Designing an antibody Fv against a bacterial arylsulfatase

The target was a bacterial arylsulfatase, or possibly one domain of it, with the sequence: MAVLKIISETGMFHSACCCTYSEPSTESWYGFLPAVHRRPVSKGKVDFADRSDKINHYITFEVNEGRLKKAVKATVAEYAEKDYILMVSDCVSFSADLARRCRLKVPRVNMTPYGFIEVLSWWNDYIKYE

The starting Fv, numbered sequentially along its heavy and light chains, was: VH: EVQLVESGGGLIQPGGSLRLSCAASGLTISSRVMSWVRQAPGKGLEWVSVINVGGNTRYADSVKGRFTISRDNSKNTLYLQMNSLRAEDTAVYYCARLTSYGLSWGQGTLVTVSS VL: DIQMTQSPSSLSASVGDRVTITCQASQDSGFGLNWYQQKPGKAPKLLIYDDDTLQTGVPSRFSGSGSGTDFTFTISSLQPEDIATYYCQQEGRYYLTFGQGTRLEIK

Structure prediction before any mutation:
């Protein structure tokens, strides 16, 4: 089995995901950012930077490893073609689409990163929520 | 596989109290979103209460202040404490697990509140 | 809280008929809608989740469609064993809500 971690970042309204696999033991980060730094509308880009030192708030889920790999591949492919549009197609929508592909219960309305994680904690079987 | 078995239903007078239990097998209640849903005879389904993995609870307005959802993780059992019972609380009470695929239900236990 | 209204409240149809039941939410909750079948004396059974996804083991004559606030449940060719009451269900932010139910009978 694998672990999906979804985070809200310190000091910014940003969400990212960390996928931890067991075979082989690996950890990978995924997020969606505007290509032009801090622009609310721009070309989007999928980001792979390690965000572990920026975690303000997070939730973790146990997910089937094959499902998580497929979900990541599909979400990255979809968002490689998207514009970044705050509250429409943004960092939270990326995390939400990834979670939905992992069969988590995810609302289709956009939220802040913190609010998004709170709603996930209400309706899903999570491992840890802080 | 996964089974949810409710118990503790019965006949009680208005103003009385009753505690329902839901014993689970094939799943760990403390790591699941759990709910009570009721159905009055001949009527539709009515949500009663939910407890999330973190232990946070919510209640339908019709039972708020009178009913308490809880769990005992050592017994893998969900509870519904029902106080100040009224005739309109007469129903089959279902224990249910909430998944991303909707609710998975137990068989129900009948509570009859009769004056 | 979001209110769920099913239509019709009851209906009679013949074996082989196409049956349509609707569910309307007072506002978009953001969550997917589920459909349950309940036969007399039994617990409800999930048929369809997340608007249109068929639960494993459910016959293909059942389907769901719609999004947002307007949802439709269809039985493409009614069978005798489909006598039941059907419910839609959805999450709100901190609560669950059900439609009032549709009782289906066979003529």
């Amino acid at each position: 089995m694998a672990v999906l971690k979804i985070i809200s970042e310190t000091g910014m309204f940003h969400s990212a995901c960390c996928c931890t696999y067991s075979e082989p033991s690996t950890e990978s980060w995924y997020g969606f950012l505007p290509a032009v730094h801090r622009r609310p509308v721009s070309k989007g880009k999928v980001d792979f930077a390690d965000r572990s030192d920026k975690i303000n708030h997070y939730i973790t889920f146990e997910v089937n490893e094959g499902r998580l790999k497929k979900a990541v591949k599909a979400t990255v492919a979809e968002y490689a073609e998207k514009d970044y549009i705050l509250m429409v197609s943004d960092c939270v929508s990326f995390s939400a689409d990834l979670a939905r592909r992992c069969r988590l219960k995810v609302p289709r309305v956009n939220m802040t990163p913190y609010g998004f994680i709170e709603v996930l904690s209400w309706w899903n079987d999570y491992i840890k929520y802080e | 596989e996964v089974q949810l078995v409710e118990s503790g239903g019965g006949l009680i007078q208005p103003g009385g109290s009753l505690r329902l239990s839901c014993a689970a097998s094939g799943l760990t209640i403390s790591s699941r979103v759990m709910s009570w849903v009721r159905q009055a005879p001949g009527k539709g389904l009515e949500w009663v209460s939910v407890i999330n993995v973190g232990g946070n609870t919510r209640y339908a307005d019709s039972v708020k202040g009178r009913f308490t959802i809880s769990r005992d993780n050592s017994k893998n059992t969900l509870y519904l404490q029902m106080n100040s019972l009224r005739a309109e609380d007469t129903a089959v009470y279902y224990c249910a697990r909430l998944t991303s695929y909707g609710l998975s239900w137990g068989q129900g236990t009948l509570v009859t509140v009769s004056s | 809280d979001i209110q769920m209204t099913q239509s019709p409240s009851s209906l009679s149809a013949s074996v082989g008929d196409r049956v349509t039941i609707t569910c309307q939410a007072s506002q978009d909750s953001g969550f997917g809608l589920n459909w349950y079948q309940q036969k007399p004396g039994k617990a409800p059974k999930l048929l369809i989740y997340d608007d249109d996804t068929l639960q494993t083991g459910v016959p293909s004559r059942f389907s769901g469609s719609g999004s947002g606030t307007d949802f439709t449940f269809t039985i493409s060719s009614l069978q005798p064993e489909d006598i039941a009451t059907y419910y839609c269900q959805q999450e709100g932010r901190y609560y669950l809500t059900f439609g009032q139910g549709t009782r289906l009978e066979i003529k």

All structures and binding effects described here were computed, and none was measured.

The first candidate combined heavy S100D and light F31D, which rendered the binder far less potent in the prediction. Heavy S100, in CDR-H3, had hydrogen-bonded to the backbone of target R103, while light F31, in CDR-L1, had rested against target K105, V106, P107 and W123. The candidate could not be placed reliably, so its contacts were unknown. Burying a charge in place of an aromatic ring is usually costly, but either replacement could have been responsible.

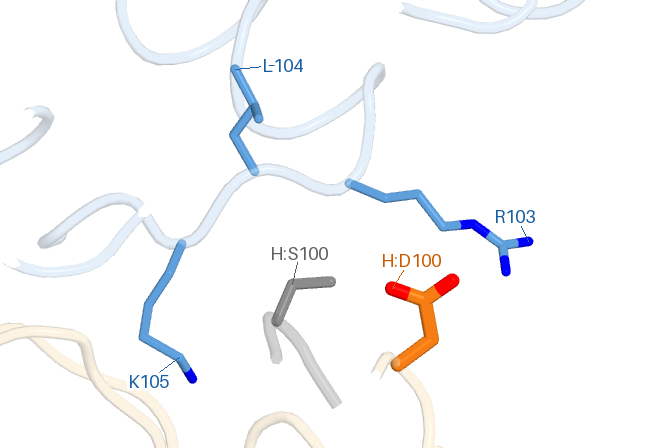
Heavy S100D, laid onto the earlier pose beside target R103, L104 and K105, with the old side chain gray, the new one orange and target residues blue. Only one of the repeated predictions is pictured each time, with dashes for its possible hydrogen bonds; the description keeps to bonds found in a majority of the models.

With heavy V50I, T57P and R97G, the binder was expected to bind far less tightly. In CDR-H2, heavy V50 had touched target W123 and heavy T57 had grazed target W122, while heavy R97 in CDR-H3 had formed a salt bridge with target D125. No dependable pose emerged. Glycine could not keep that bridge and proline may have strained the backbone, but these effects were not separated.

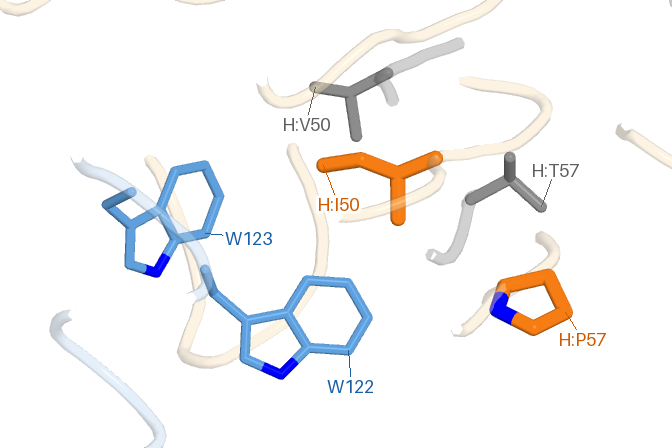
Heavy V50I and T57P near target W122 and W123.

Variant heavy G54R behaved in the model as a severely compromised binder. The CDR-H2 glycine had made a backbone hydrogen bond to target Y126. Arginine formed a salt bridge with target E118 and lay against and hydrogen-bonded to target Y129, but the Y126 bond disappeared, as did the packing of heavy R32 and V33 against target D125 and N124. The loop probably needed glycine's small size or backbone freedom more than it needed new contacts.

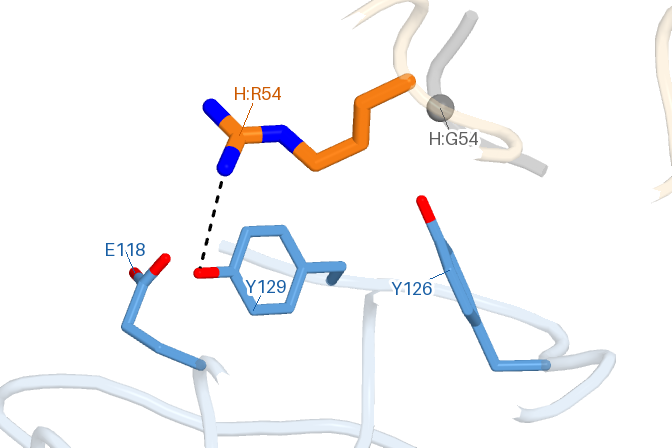
Heavy G54R with target E118, Y126 and Y129.

Light G30M rendered the binder more potent in the prediction. This CDR-L1 position kept its backbone-to-backbone hydrogen bond with target R108, and methionine added contact with target P107. A flexible, nonpolar side chain apparently covered surface that glycine had left bare without disturbing the main chain. This became the best design so far.

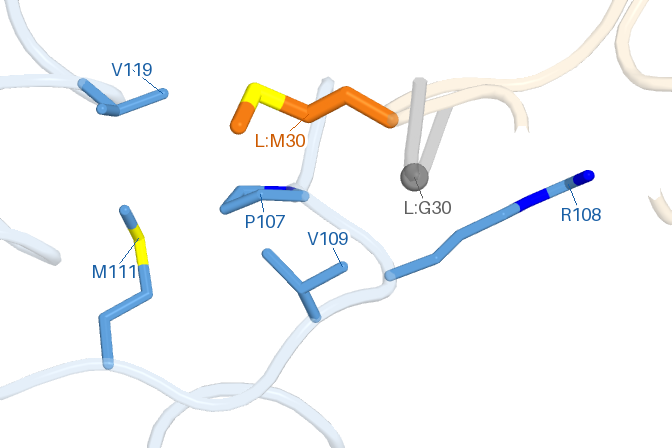
Light G30M among target P107, R108, V109, M111 and V119.

With heavy R32K, R97S and S100T added, the binder was expected to bind about as tightly as the best design so far. In CDR-H1, heavy K32 preserved the salt bridge to target D125, whereas heavy S97 gave up its own. Heavy T100 still bonded to the backbone of target R103 but lost serine's contact with target L104 and K105, and heavy V33 lost its hold on target N124 and D125. The heavy R97 bridge thus seemed dispensable in this setting. The replacements were not kept.

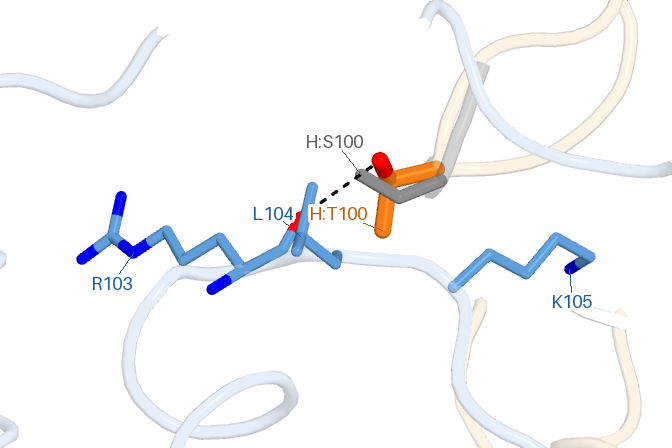
Heavy S100T beside target R103, L104 and K105.

The variant carrying heavy S31A, heavy R32Y and light D51E behaved as a compromised binder in the model. Heavy position 31 only brushed target D125 before and after, and heavy Y32 touched that aspartate without a salt bridge. In CDR-L2, light E51 remained paired with target R108, but neighbouring light D50 lost its bridge to that residue. With charge pairs disturbed in both chains, the cause was ambiguous.

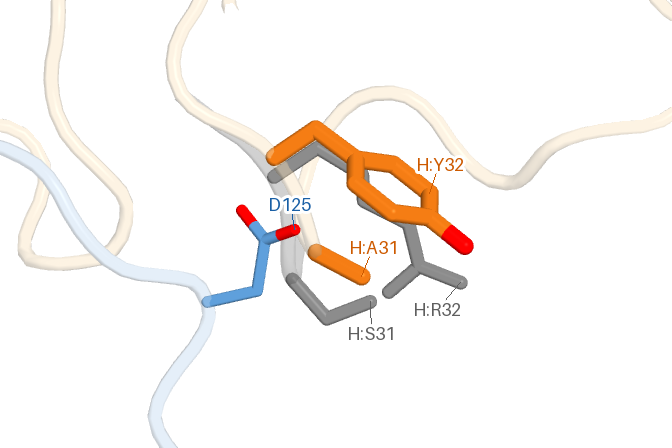
Heavy R32Y and S31A near target D125.

Heavy R32Y alone rendered the binder less potent in the prediction, so tyrosine could have accounted for the previous decline. It again touched target D125 without pairing with it. Heavy R97 also lost its bridge, and heavy V33 lost its contacts with target N124 and D125, although light M30 gained target V109. A rigid, neutral ring probably suited this acidic spot less than a flexible, basic chain. The contacts were not a full explanation, since some of the same losses had been tolerated alongside heavy K32.

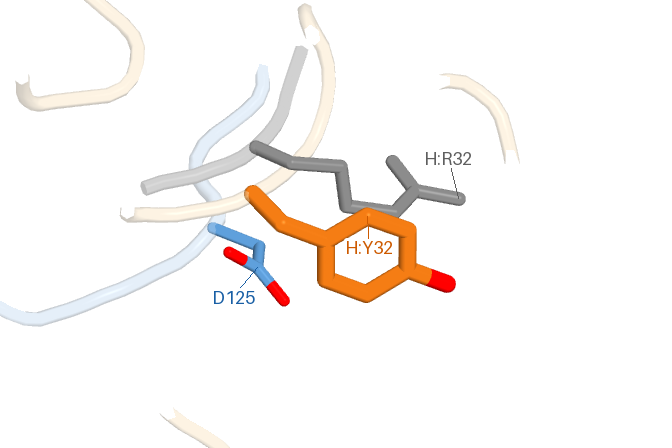
Heavy R32Y beside target D125.

With heavy R32K and light E91T, the binder was expected to bind more tightly. Heavy K32 now only skimmed target D125. Light T91, in CDR-L3, stayed against target K105 and W123 but lacked glutamate's salt bridge to K105. Elsewhere, heavy V50 reached target W122, heavy N52 bonded to the backbone of target S121, and light Y94 met target E118. Removing a charge beside the tryptophan may have let the Fv settle more closely, although neither replacement was tested alone. Both were carried forward in the best design so far.

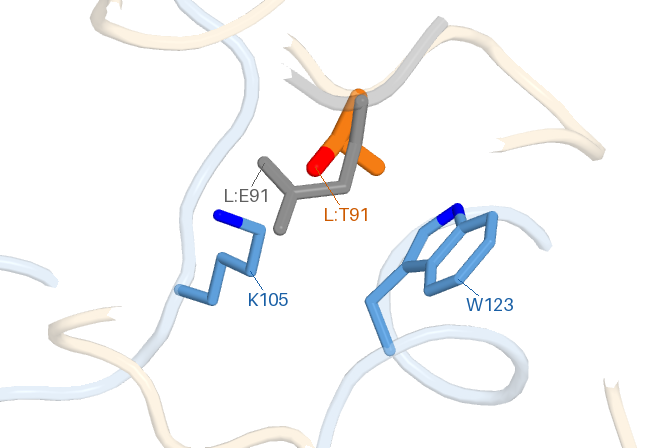
Light E91T with target K105 and W123.

Variant light R93S with Y95S behaved as a compromised binder in the model. In CDR-L3, light R93 had formed a salt bridge with target E118 and leaned on target V119, and serine retained only the backbone hydrogen bond to target W123. Light position 95 stayed at the fringe of W123, while light Y94 lost its packing against target E118. Shortening both side chains may have loosened the loop's fit to the target helix.

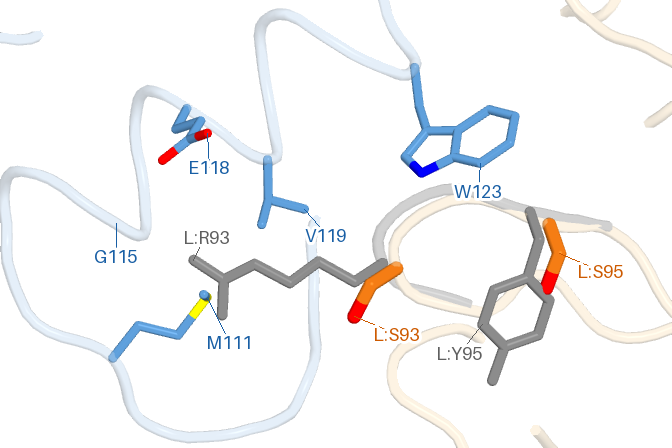
Light R93S and Y95S near target E118, V119 and W123.

Light R93S, Y94R and L96I rendered the binder neither more nor less potent in the prediction and were not adopted. Light S93 and R94 made only glancing contact with target W123, giving up their predecessors' interactions with target E118, V119 and W122. Light I96 sat against W123 as leucine had. The contacts did not explain why these losses cost so little.

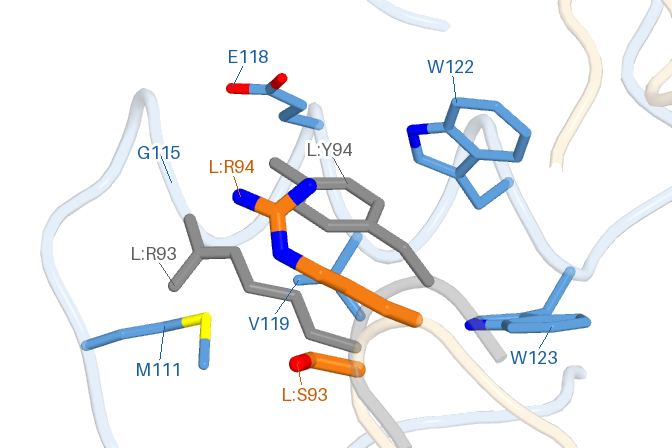
Light R93S and Y94R near target E118, V119, W122 and W123.

With light Y94R and Y95S, the binder was expected to bind about as tightly, and the best design so far stood. Light R94 exchanged tyrosine's hydrogen bond to target E118 for a salt bridge and still lay against target W122. Light S95 remained peripheral. Arginine, with its long aliphatic stem and polar tip, seemed able to fill both of tyrosine's roles.

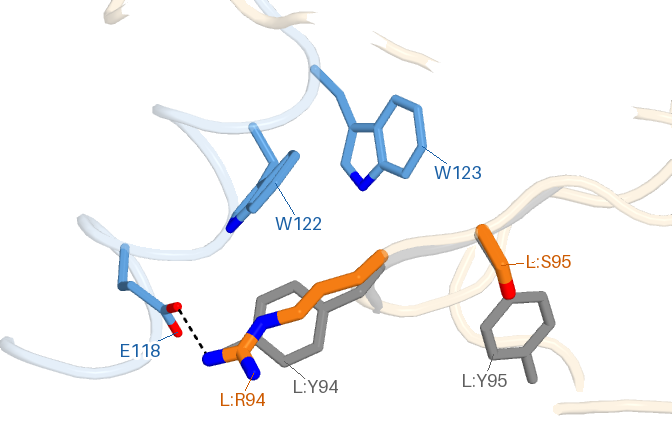
Light Y94R and Y95S with target E118, W122 and W123.

The variant combining heavy L98N with light Y94R and L96I behaved as an improved binder in the model. In CDR-H3, heavy L98 had pressed against target W123, whereas asparagine only skirted W123 and D125. Light R94 kept contact with target W122 but not E118, and light I96 stayed against W123. The contacts offered no clear reason for the gain. The earlier, neutral candidate with both light replacements had also carried light R93S, so heavy N98 could not be credited alone. All three replacements entered the best design so far.

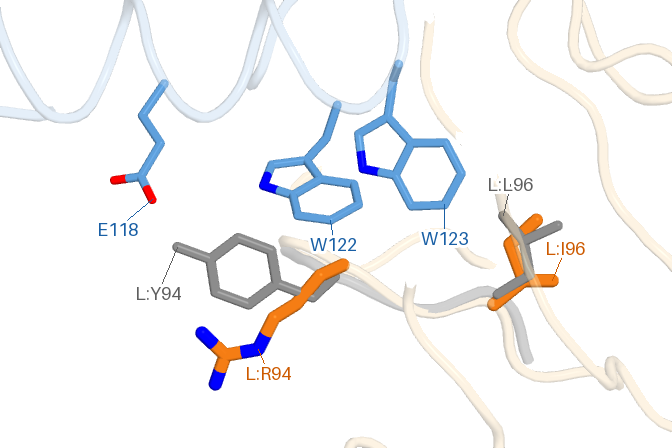
Light Y94R and L96I with target E118, W122 and W123.

Heavy Y101E with light R93S and Y95S left predicted potency about unchanged and was not kept. Heavy Y101, in CDR-H3, had only grazed target R103, and glutamate found no stable partner. Light S93 lost contact with target V119 but held the backbone bond to target W123, and light S95 stayed marginal. The same two serines had accompanied a decline earlier, so their effect appeared to depend on context.

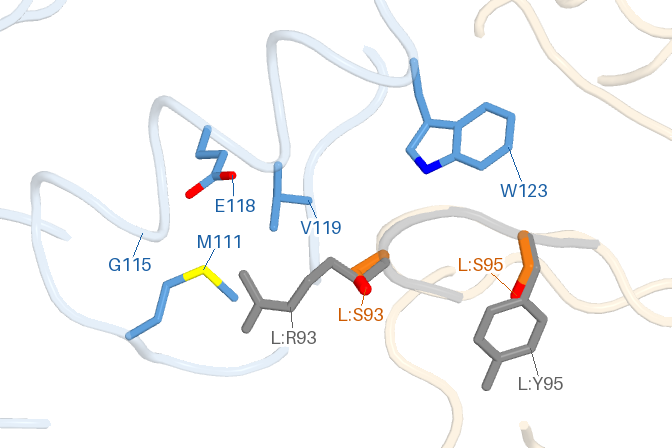
Light R93S and Y95S near target E118, V119 and W123.

With heavy N52Y, heavy S100G and light R93Q, the binder was expected to bind far less tightly. Heavy Y52, in CDR-H2, touched target W122 and W123 but lost the hydrogen bond to target S121. Heavy G100 lost the bond to target R103, and light Q93 left target V119 and W123 for W122. Heavy V50 and N56 parted from W122 as light M30 and F31 met it. This suggested a shifted interface that had forfeited its anchors to the target backbone, with no single replacement identifiable as the cause.

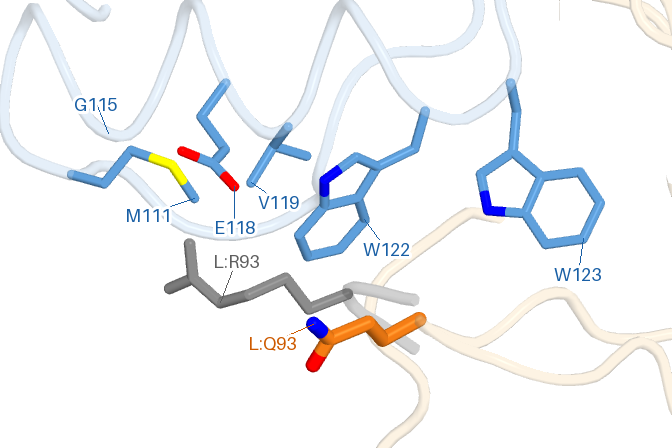
Light R93Q near target E118, V119, W122 and W123.

The best design overall carried heavy R32K and L98N and light G30M, E91T, Y94R and L96I. It had a confidently modelled interface and was predicted to bind far better than the starting Fv. Its sequence was: VH: EVQLVESGGGLIQPGGSLRLSCAASGLTISSKVMSWVRQAPGKGLEWVSVINVGGNTRYADSVKGRFTISRDNSKNTLYLQMNSLRAEDTAVYYCARNTSYGLSWGQGTLVTVSS VL: DIQMTQSPSSLSASVGDRVTITCQASQDSMFGLNWYQQKPGKAPKLLIYDDDTLQTGVPSRFSGSGSGTDFTFTISSLQPEDIATYYCQQTGRRYITFGQGTRLEIK

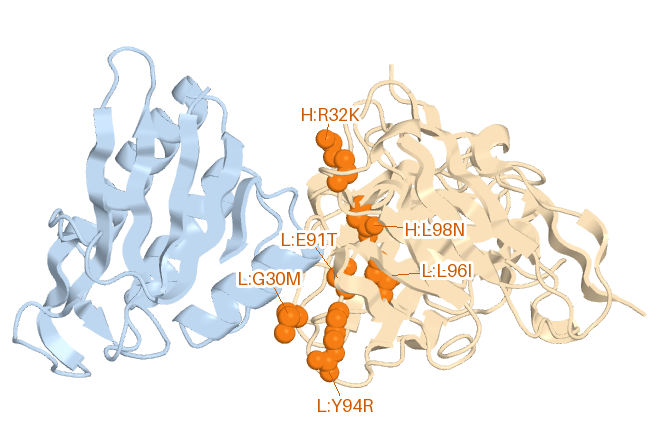
The final complex, with the target pale blue, the binder pale orange and side chains differing from the start as orange spheres.

The predictions favored enclosing target W122 and W123 with nonpolar surface from both chains, including heavy V33 and V50 and light F31, T91 and I96, with either tyrosine or arginine at light 94. They also favored methionine at light 30, which finally spanned target P107, V109 and V119. Around this core, they favored glycine at heavy 54 and small hydrogen-bonding side chains at heavy 52 and 100, where the binder met the target backbone. Heavy R97 and light D51 remained paired with target D125 and R108, but additional salt bridges were no guarantee of tighter predicted binding. The clearest replacements to avoid were arginine at heavy 54 and tyrosine at heavy 32. Aspartate at light 31 or heavy 100, proline at heavy 57 and tyrosine at heavy 52 were also suspect, though each was seen only in combination.